A phenylalanine one residue from the end of the chain marks this site on the target, a Vibrio protein of the glycerol dehydratase reactivase beta (small) subunit family. It lies in a C-terminal loop, beside a short strand that carries a second phenylalanine. The binder is a nanobody, numbered sequentially along its chain. Every structure and every effect on binding described here is computed, and none is measured.

Target sequence: MINASENSPCIYLWHTTATLLDRWLPVLHGIEEEGIPVKTSHRANYELNANASEAARLSALGVGIACDETTVVLQQKNLDQNHPLFRITNSETTSYKELKVLGHNAARLVKGLPFK

Starting nanobody: QVQLQESGGGLVQAGGSLRLSCATSTHVSSANFMAWFRQAPGKEREFVAVLIRAIGRTDYANSVKNRFTISRDNAKNTVYLQMNSLKPEDTAVYYCAAVSTLRSPNDPDSYDNWGQGTQVTVSS

Backbone model:
Amino acid sequence: MINASENSPCIYLWHTTATLLDRWLPVLHGIEEEGIPVKTSHRANYELNANASEAARLSALGVGIACDETTVVLQQKNLDQNHPLFRITNSETTSYKELKVLGHNAARLVKGLPFK
Amino acid sequence: QVQLQESGGGLVQAGGSLRLSCATSTHVSSANFMAWFRQAPGKEREFVAVLIRAIGRTDYANSVKNRFTISRDNAKNTVYLQMNSLKPEDTAVYYCAAVSTLRSPNDPDSYDNWGQGTQVTVSS
Repeated sequence: MINASENSPCIYLWHTTATLLDRWLPVLHGIEEEGIPVKTSHRANYELNANASEAARLSALGVGIACDETTVVLQQKNLDQNHPLFRITNSETTSYKELKVLGHNAARLVKGLPFK
Repeated sequence: QVQLQESGGGLVQAGGSLRLSCATSTHVSSANFMAWFRQAPGKEREFVAVLIRAIGRTDYANSVKNRFTISRDNAKNTVYLQMNSLKPEDTAVYYCAAVSTLRSPNDPDSYDNWGQGTQVTVSS
């Protein structure tokens, strides 16, 4: 929504579930608050690290995010796919704020700003 | 078995400088994140600085921004913390830490490799 151009570069978020689960919406909120466009897509491949790396490589902004039912990973296109930069496995202690901060940090990685 | 080893701590007058070094083993030297934390007596360990190794991206706690610089010597597998304009409030044990995948960069519980620490004392 913040990006007025449909064709502008964006962060990709790929989800293995048929639709993006509501638990991951705070990640999108964090990215949007930083003013960086994000595009979500379904991908059936269950290899989260590989998905995040491929999403990052396809993103013109060089940042990709992948999630399944329990786990979200964030990656930069030039880094080893076996070690994503960030991973959060949803648990009883995982909060809206923590997931929103992940979204902020995805955008901040793009912008070169300090992580939150 | 020491995978991270800090050095370079000591006693320094306020306004002075020190450079801390963190030598890393081969296995730890490929970690995505290299960081410095510090712990003053009676306080929790607090974030100081972090480096994302492969892309050279750095980040700092607000209290040390513009005074401290984290850097890496690619050939020596060594991470440095250059500390300038030191204040008595910077007195602490400084720890080097590493991890490949973070939950949160500012949270010491996200890091799985730690050095034993080096004492920095800044006198007024």

The nanobody's CDR3 runs along the target's strand at Leu85, Phe86 and Arg87. CDR1 meets the target's His83, Leu85 and Phe86, while CDR2 covers the terminal loop around Phe115. Each trial is compared with the template, the best design so far.

## Trial 1: positions 52 and 102

Ile52 to Ala, together with Leu102 to Phe, makes the modelled interaction much weaker, and no reliable pose emerges. In the template, Ile52 rests against the target's Phe115, while Leu102 touches Phe86 and forms backbone hydrogen bonds with Leu85 and Arg87. Alanine may leave a gap, or phenylalanine may crowd the paired strands.

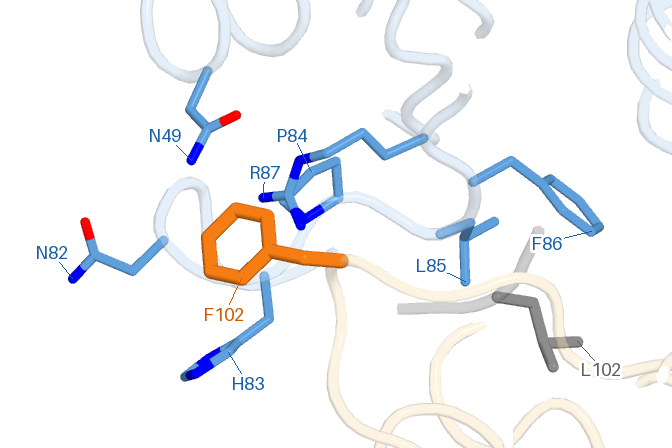
Leu102 to Phe, laid onto the earlier pose near the target's Leu85, Phe86 and Arg87, with the old side chain gray, the new one orange and target residues blue. Dashes in these pictures mark polar contacts in a single prediction; the description keeps to bonds found in a majority of the models.

## Trial 2: positions 52 and 101

With Ile52 to Glu and Thr101 to Trp, the modelled interaction again weakens sharply. The variant cannot be placed with confidence. Thr101 normally hydrogen-bonds to the backbone of the target's Pro84 and fits against Pro84, Phe86 and Arg87. Tryptophan may be too large there, and glutamate brings charge to a nonpolar contact.

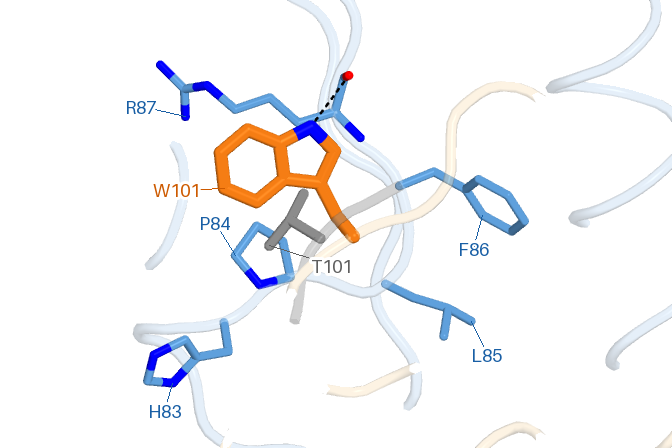
Thr101 to Trp, with target residues His83 through Arg87.

## Trial 3: positions 33 and 101

Phe33 to Pro and Thr101 to Leu give a far weaker modelled interaction, with no dependable pose. Proline removes a ring that covered the target's Leu85 and Phe86 and may distort CDR1, while leucine lacks threonine's hydroxyl. Either could be responsible.

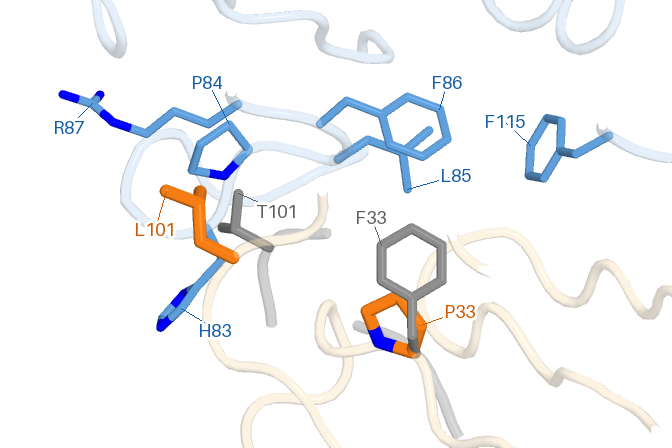
Thr101 to Leu and Phe33 to Pro, near the target's Pro84, Leu85 and Phe86.

## Trial 4: positions 32 and 55

Combining Asn32 to Thr with Ile55 to Met weakens the modelled interaction. Asn32 hydrogen-bonds to the backbone of the target's His83 and leans on Leu85, but threonine only grazes them. Met55 makes firmer contact with the target's Leu109 than isoleucine did, so the loss at 32 is the likelier cause.

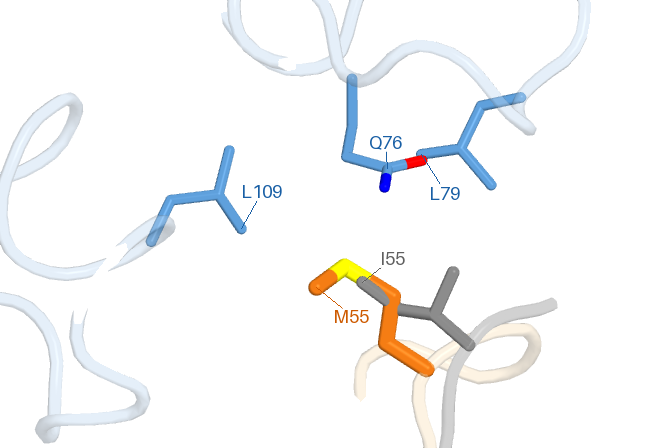
Ile55 to Met, with the target's Gln76, Leu79 and Leu109.

## Trial 5: position 105

Pro105 to His leaves the modelled interaction about the same, and the template stays. Proline touches both Phe86 and Phe115 of the target, whereas histidine keeps only Phe115. The binder's Asp59 also loses its hydrogen bond to the Phe115 backbone, at little apparent cost.

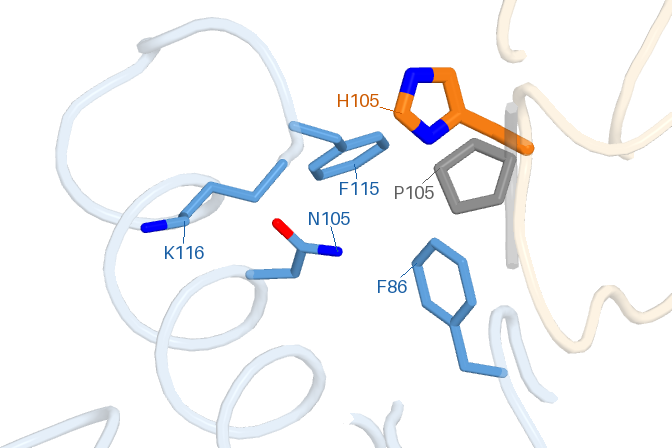
Pro105 to His, near the target's Phe86 and Phe115.

## Trial 6: positions 54 and 100

Ala54 to Gly and Ser100 to Asn strengthen the modelled interaction, and both enter the template. Residue 54 still just brushes the target's Leu79, and residue 100 still lies against His83. The contacts explain neither the gain nor which mutation supplies it.

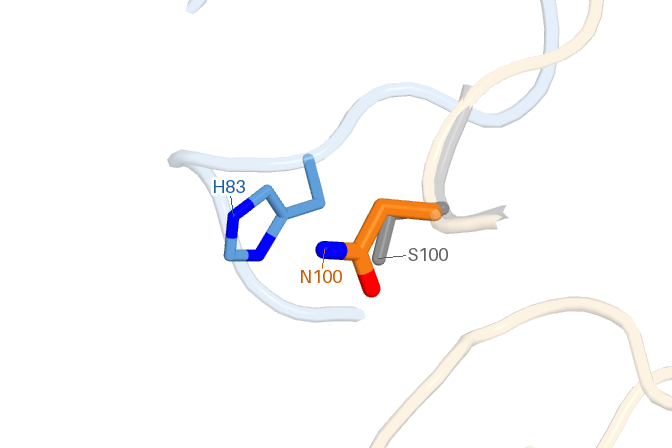
Ser100 to Asn, beside the target's His83.

## Trial 7: position 105

After Pro105 to Glu, the modelled interaction is much weaker and the pose uncertain. Since histidine is tolerated, proline's rigidity is probably not essential. More plausibly, a carboxylate is costly to bury beside the target's Phe86 and Phe115.

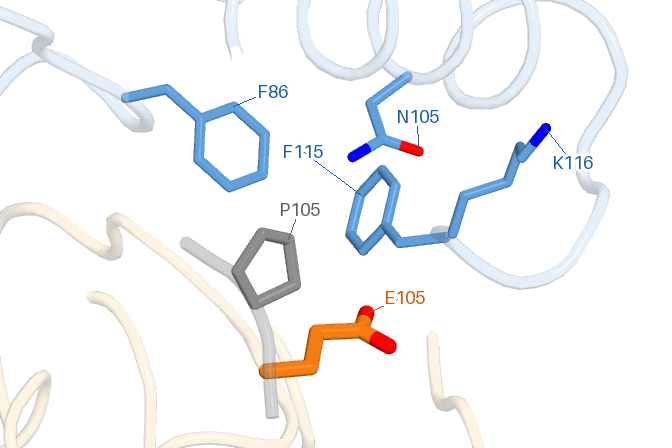
Pro105 to Glu, laid onto the earlier pose near the target's Phe86 and Phe115.

## Trial 8: position 32

Asn32 to Arg yields a weaker modelled interaction. Arginine reaches the target's Leu79 and keeps contact with Leu85, but gives up the hydrogen bond to His83. Threonine lost it too, which suggests that asparagine's short amide suits this stretch of backbone.

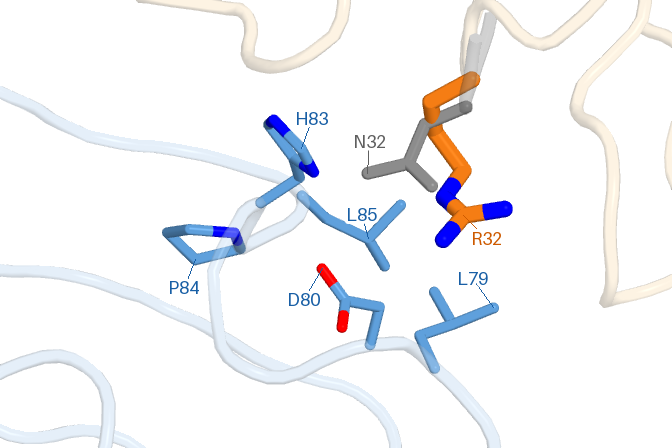
Asn32 to Arg, with the target's Leu79, His83 and Leu85.

## Trial 9: positions 54 and 101

The pair Gly54 to Pro and Thr101 to Ser makes the modelled interaction weaker. Proline gains contact with the target's Leu79. Serine preserves the hydrogen bond to Pro84 but no longer nestles against Pro84, Phe86 and Arg87. The binder's Phe33 and Ile55 also lose touch with Phe86 and Gln76, respectively. Threonine's methyl group may matter, although proline could share the blame.

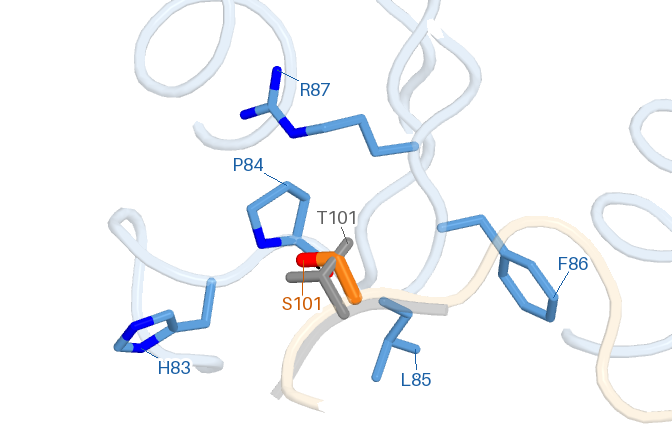
Thr101 to Ser, with the target's Pro84, Phe86 and Arg87.

## Trial 10: position 57

Arg57 to Gly greatly weakens the modelled interaction, leaving no trustworthy pose. This CDR2 arginine lies over the target's Gly112 and hydrogen-bonds to the backbone of Leu113. Its long, donor-tipped side chain probably anchors the terminal loop, and glycine offers no substitute.

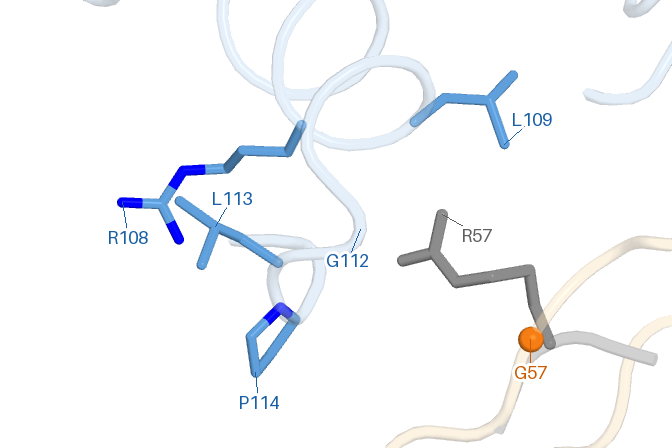
Arg57 to Gly, laid onto the earlier pose near the target's Gly112 and Leu113.

## Trial 11: position 102

Leu102 to Val makes the modelled interaction much stronger, and valine joins the template. It keeps the backbone hydrogen bonds to the target's Leu85 and Arg87 and the contact with Phe86. Elsewhere, the binder's Ser104 and Asn106 gain hydrogen bonds to the backbones of Lys116 and Phe115, respectively, and Asp59 settles against Phe115. Arg103 loses its hydrogen bond to the target's Thr94. Being compact and β-branched, valine may favor the strand conformation and let CDR3 sit closer to the terminal loop.

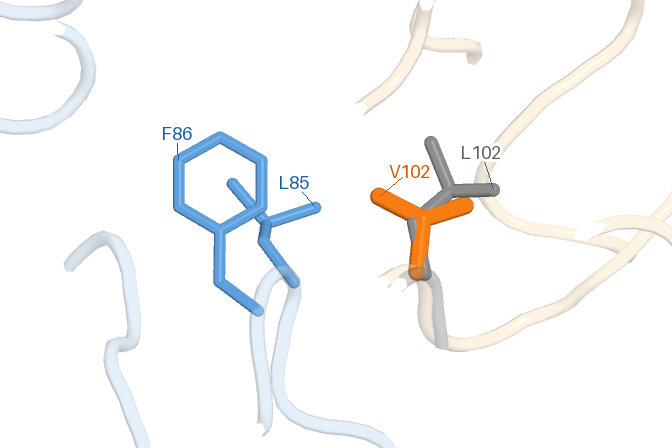
Leu102 to Val, with the target's Leu85 and Phe86.

## Trial 12: position 52

Ile52 to Leu has no appreciable effect on the modelled interaction and is not kept. The side chain trades the target's Phe115 for Leu85, while the binder's Ile55 slips off Gln76. One hydrophobic contact apparently serves as well as the other.

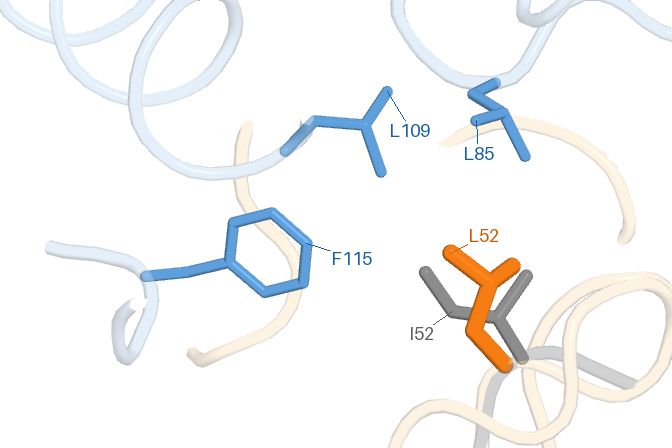
Ile52 to Leu, with the target's Leu85, Leu109 and Phe115.

## Trial 13: position 33

With Phe33 to Ile, the modelled interaction holds roughly steady, so phenylalanine remains. Isoleucine touches the target's Leu85 but not Phe86. The binder's Asn32 loses contact with Leu85, while Ile52 picks up Leu79 and Leu85, perhaps compensating. An aromatic ring seems optional here.

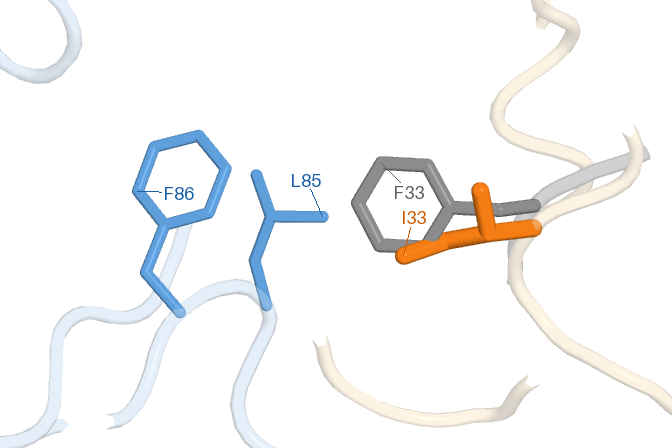
Phe33 to Ile, beside the target's Leu85 and Phe86.

## Trial 14: positions 101 and 103

Thr101 to Asn with Arg103 to Tyr produces a far weaker modelled interaction. Asn101 retains only the contact with the target's Arg87. Tyr103 replaces a salt bridge to Glu98 with a hydrogen bond, lies against the target's Ile88, Val101 and Leu102, and bonds through its backbone to the target's Asn105. Meanwhile, the binder's Asn32 lets go of His83 and Leu85. The new contacts do not appear to offset these losses.

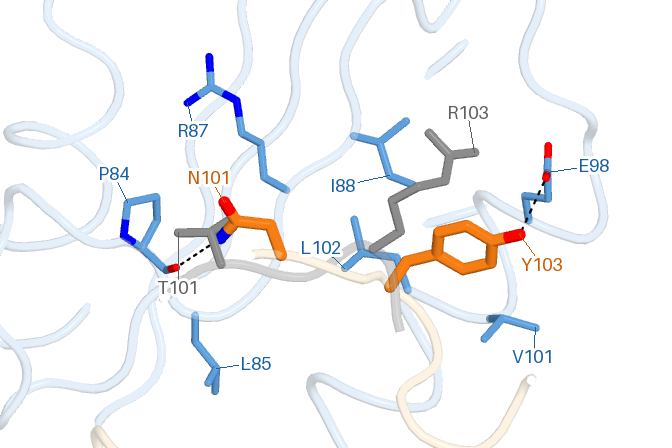
Arg103 to Tyr and Thr101 to Asn, with the target's Pro84, Arg87, Ile88 and Glu98.

## Trial 15: position 101

Thr101 to Arg, on its own, leaves the modelled interaction much weaker. The pose shifts, and arginine bonds to the backbones of the target's Leu61 and Val110 instead of Pro84. Among the other losses is the hydrogen bond from the binder's Arg57 to Arg108. A long, charged side chain probably cannot fit threonine's niche.

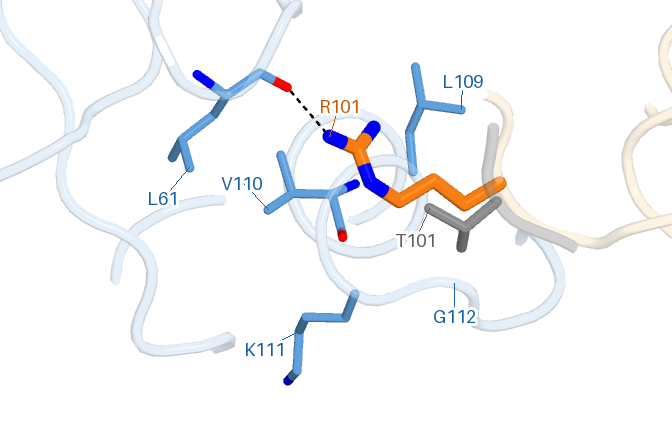
Thr101 to Arg, with the old binder laid onto the new pose near the target's Leu61 and Val110.

## Trial 16: positions 101 and 103

The modelled interaction with Thr101 to Ile and Arg103 to Lys is weaker. Isoleucine keeps threonine's packing but cannot hydrogen-bond to the target's Pro84. Lysine preserves the Glu98 salt bridge and touches Ile88, yet the binder's Asp107 now sits near the like-charged Glu98. Asn32 and Arg57 also lose their hydrogen bonds to the target's His83 and Arg108, respectively. Alongside the serine variant, this suggests that position 101 uses both its branch and its hydroxyl, though neither trial isolates the effect.

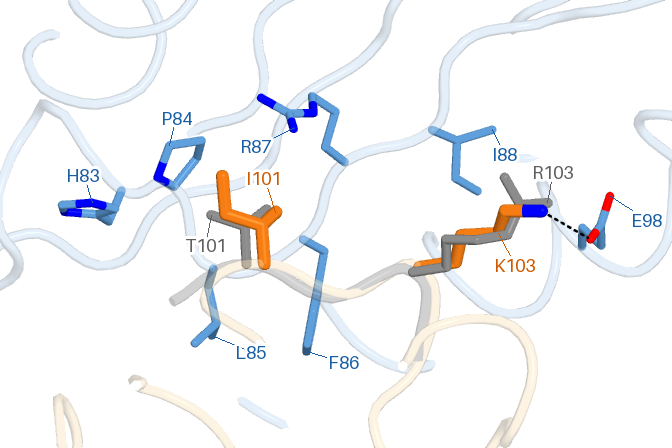
Thr101 to Ile and Arg103 to Lys, with the target's Pro84, Phe86, Ile88 and Glu98.

## Trial 17: positions 59 and 100

Asp59 to Asn and Asn100 to His leave the modelled interaction essentially unchanged, and neither is adopted. Asn59 still touches the target's Pro114 and bonds to the Phe115 backbone, while His100 still meets His83. Gains elsewhere, such as the binder's Arg103 bonding to Thr94, may balance losses such as Ser104's bond to Lys116. The charge at 59 appears dispensable.

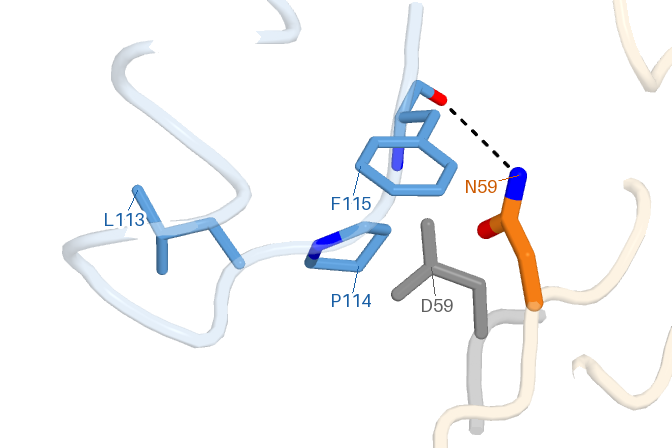
Asp59 to Asn, with the target's Leu113, Pro114 and Phe115.

## What the target asks of a binder

The best design is the template from trial 11, carrying Ala54 to Gly, Ser100 to Asn and Leu102 to Val. Its modelled interaction is much stronger than the starting design's, and its interface is confidently predicted.

Final nanobody: QVQLQESGGGLVQAGGSLRLSCATSTHVSSANFMAWFRQAPGKEREFVAVLIRGIGRTDYANSVKNRFTISRDNAKNTVYLQMNSLKPEDTAVYYCAAVNTVRSPNDPDSYDNWGQGTQVTVSS

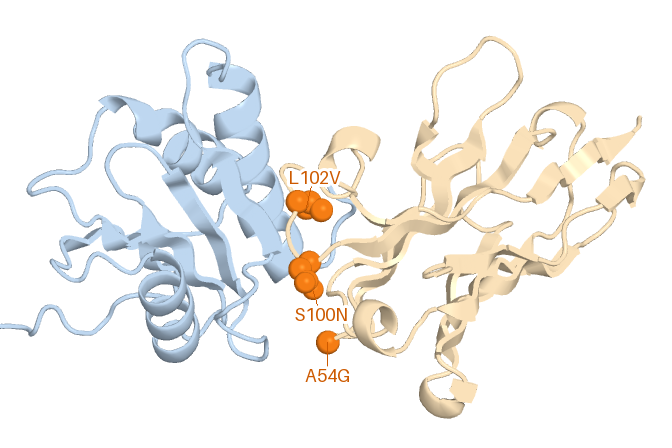
The final complex, with the target pale blue, the binder pale orange and side chains that differ from the start as orange spheres.

The predictions favor a binder that hydrogen-bonds to the target's exposed backbone while covering Leu85, Phe86 and Phe115. At the center, they favor a compact valine at binder position 102, paired with the target's strand, and threonine at 101, which both packs and bonds to Pro84. On the flanks, they favor Asn32 for the His83 backbone and Arg57 for the terminal loop, which Asp59, Ser104 and Asn106 also hold. A positive residue at 103 complements the target's Glu98, though it is never varied alone.

Positions 33 and 52 accept other sizeable hydrophobic residues, and 105 accepts histidine. Gly54 and Asn100 are favored as a pair. The predictions argue against arginine or other bulky residues at 101, a negative charge at 105, removing the side chain at 57, and trading Asn32's hydrogen bond for extra nonpolar contact.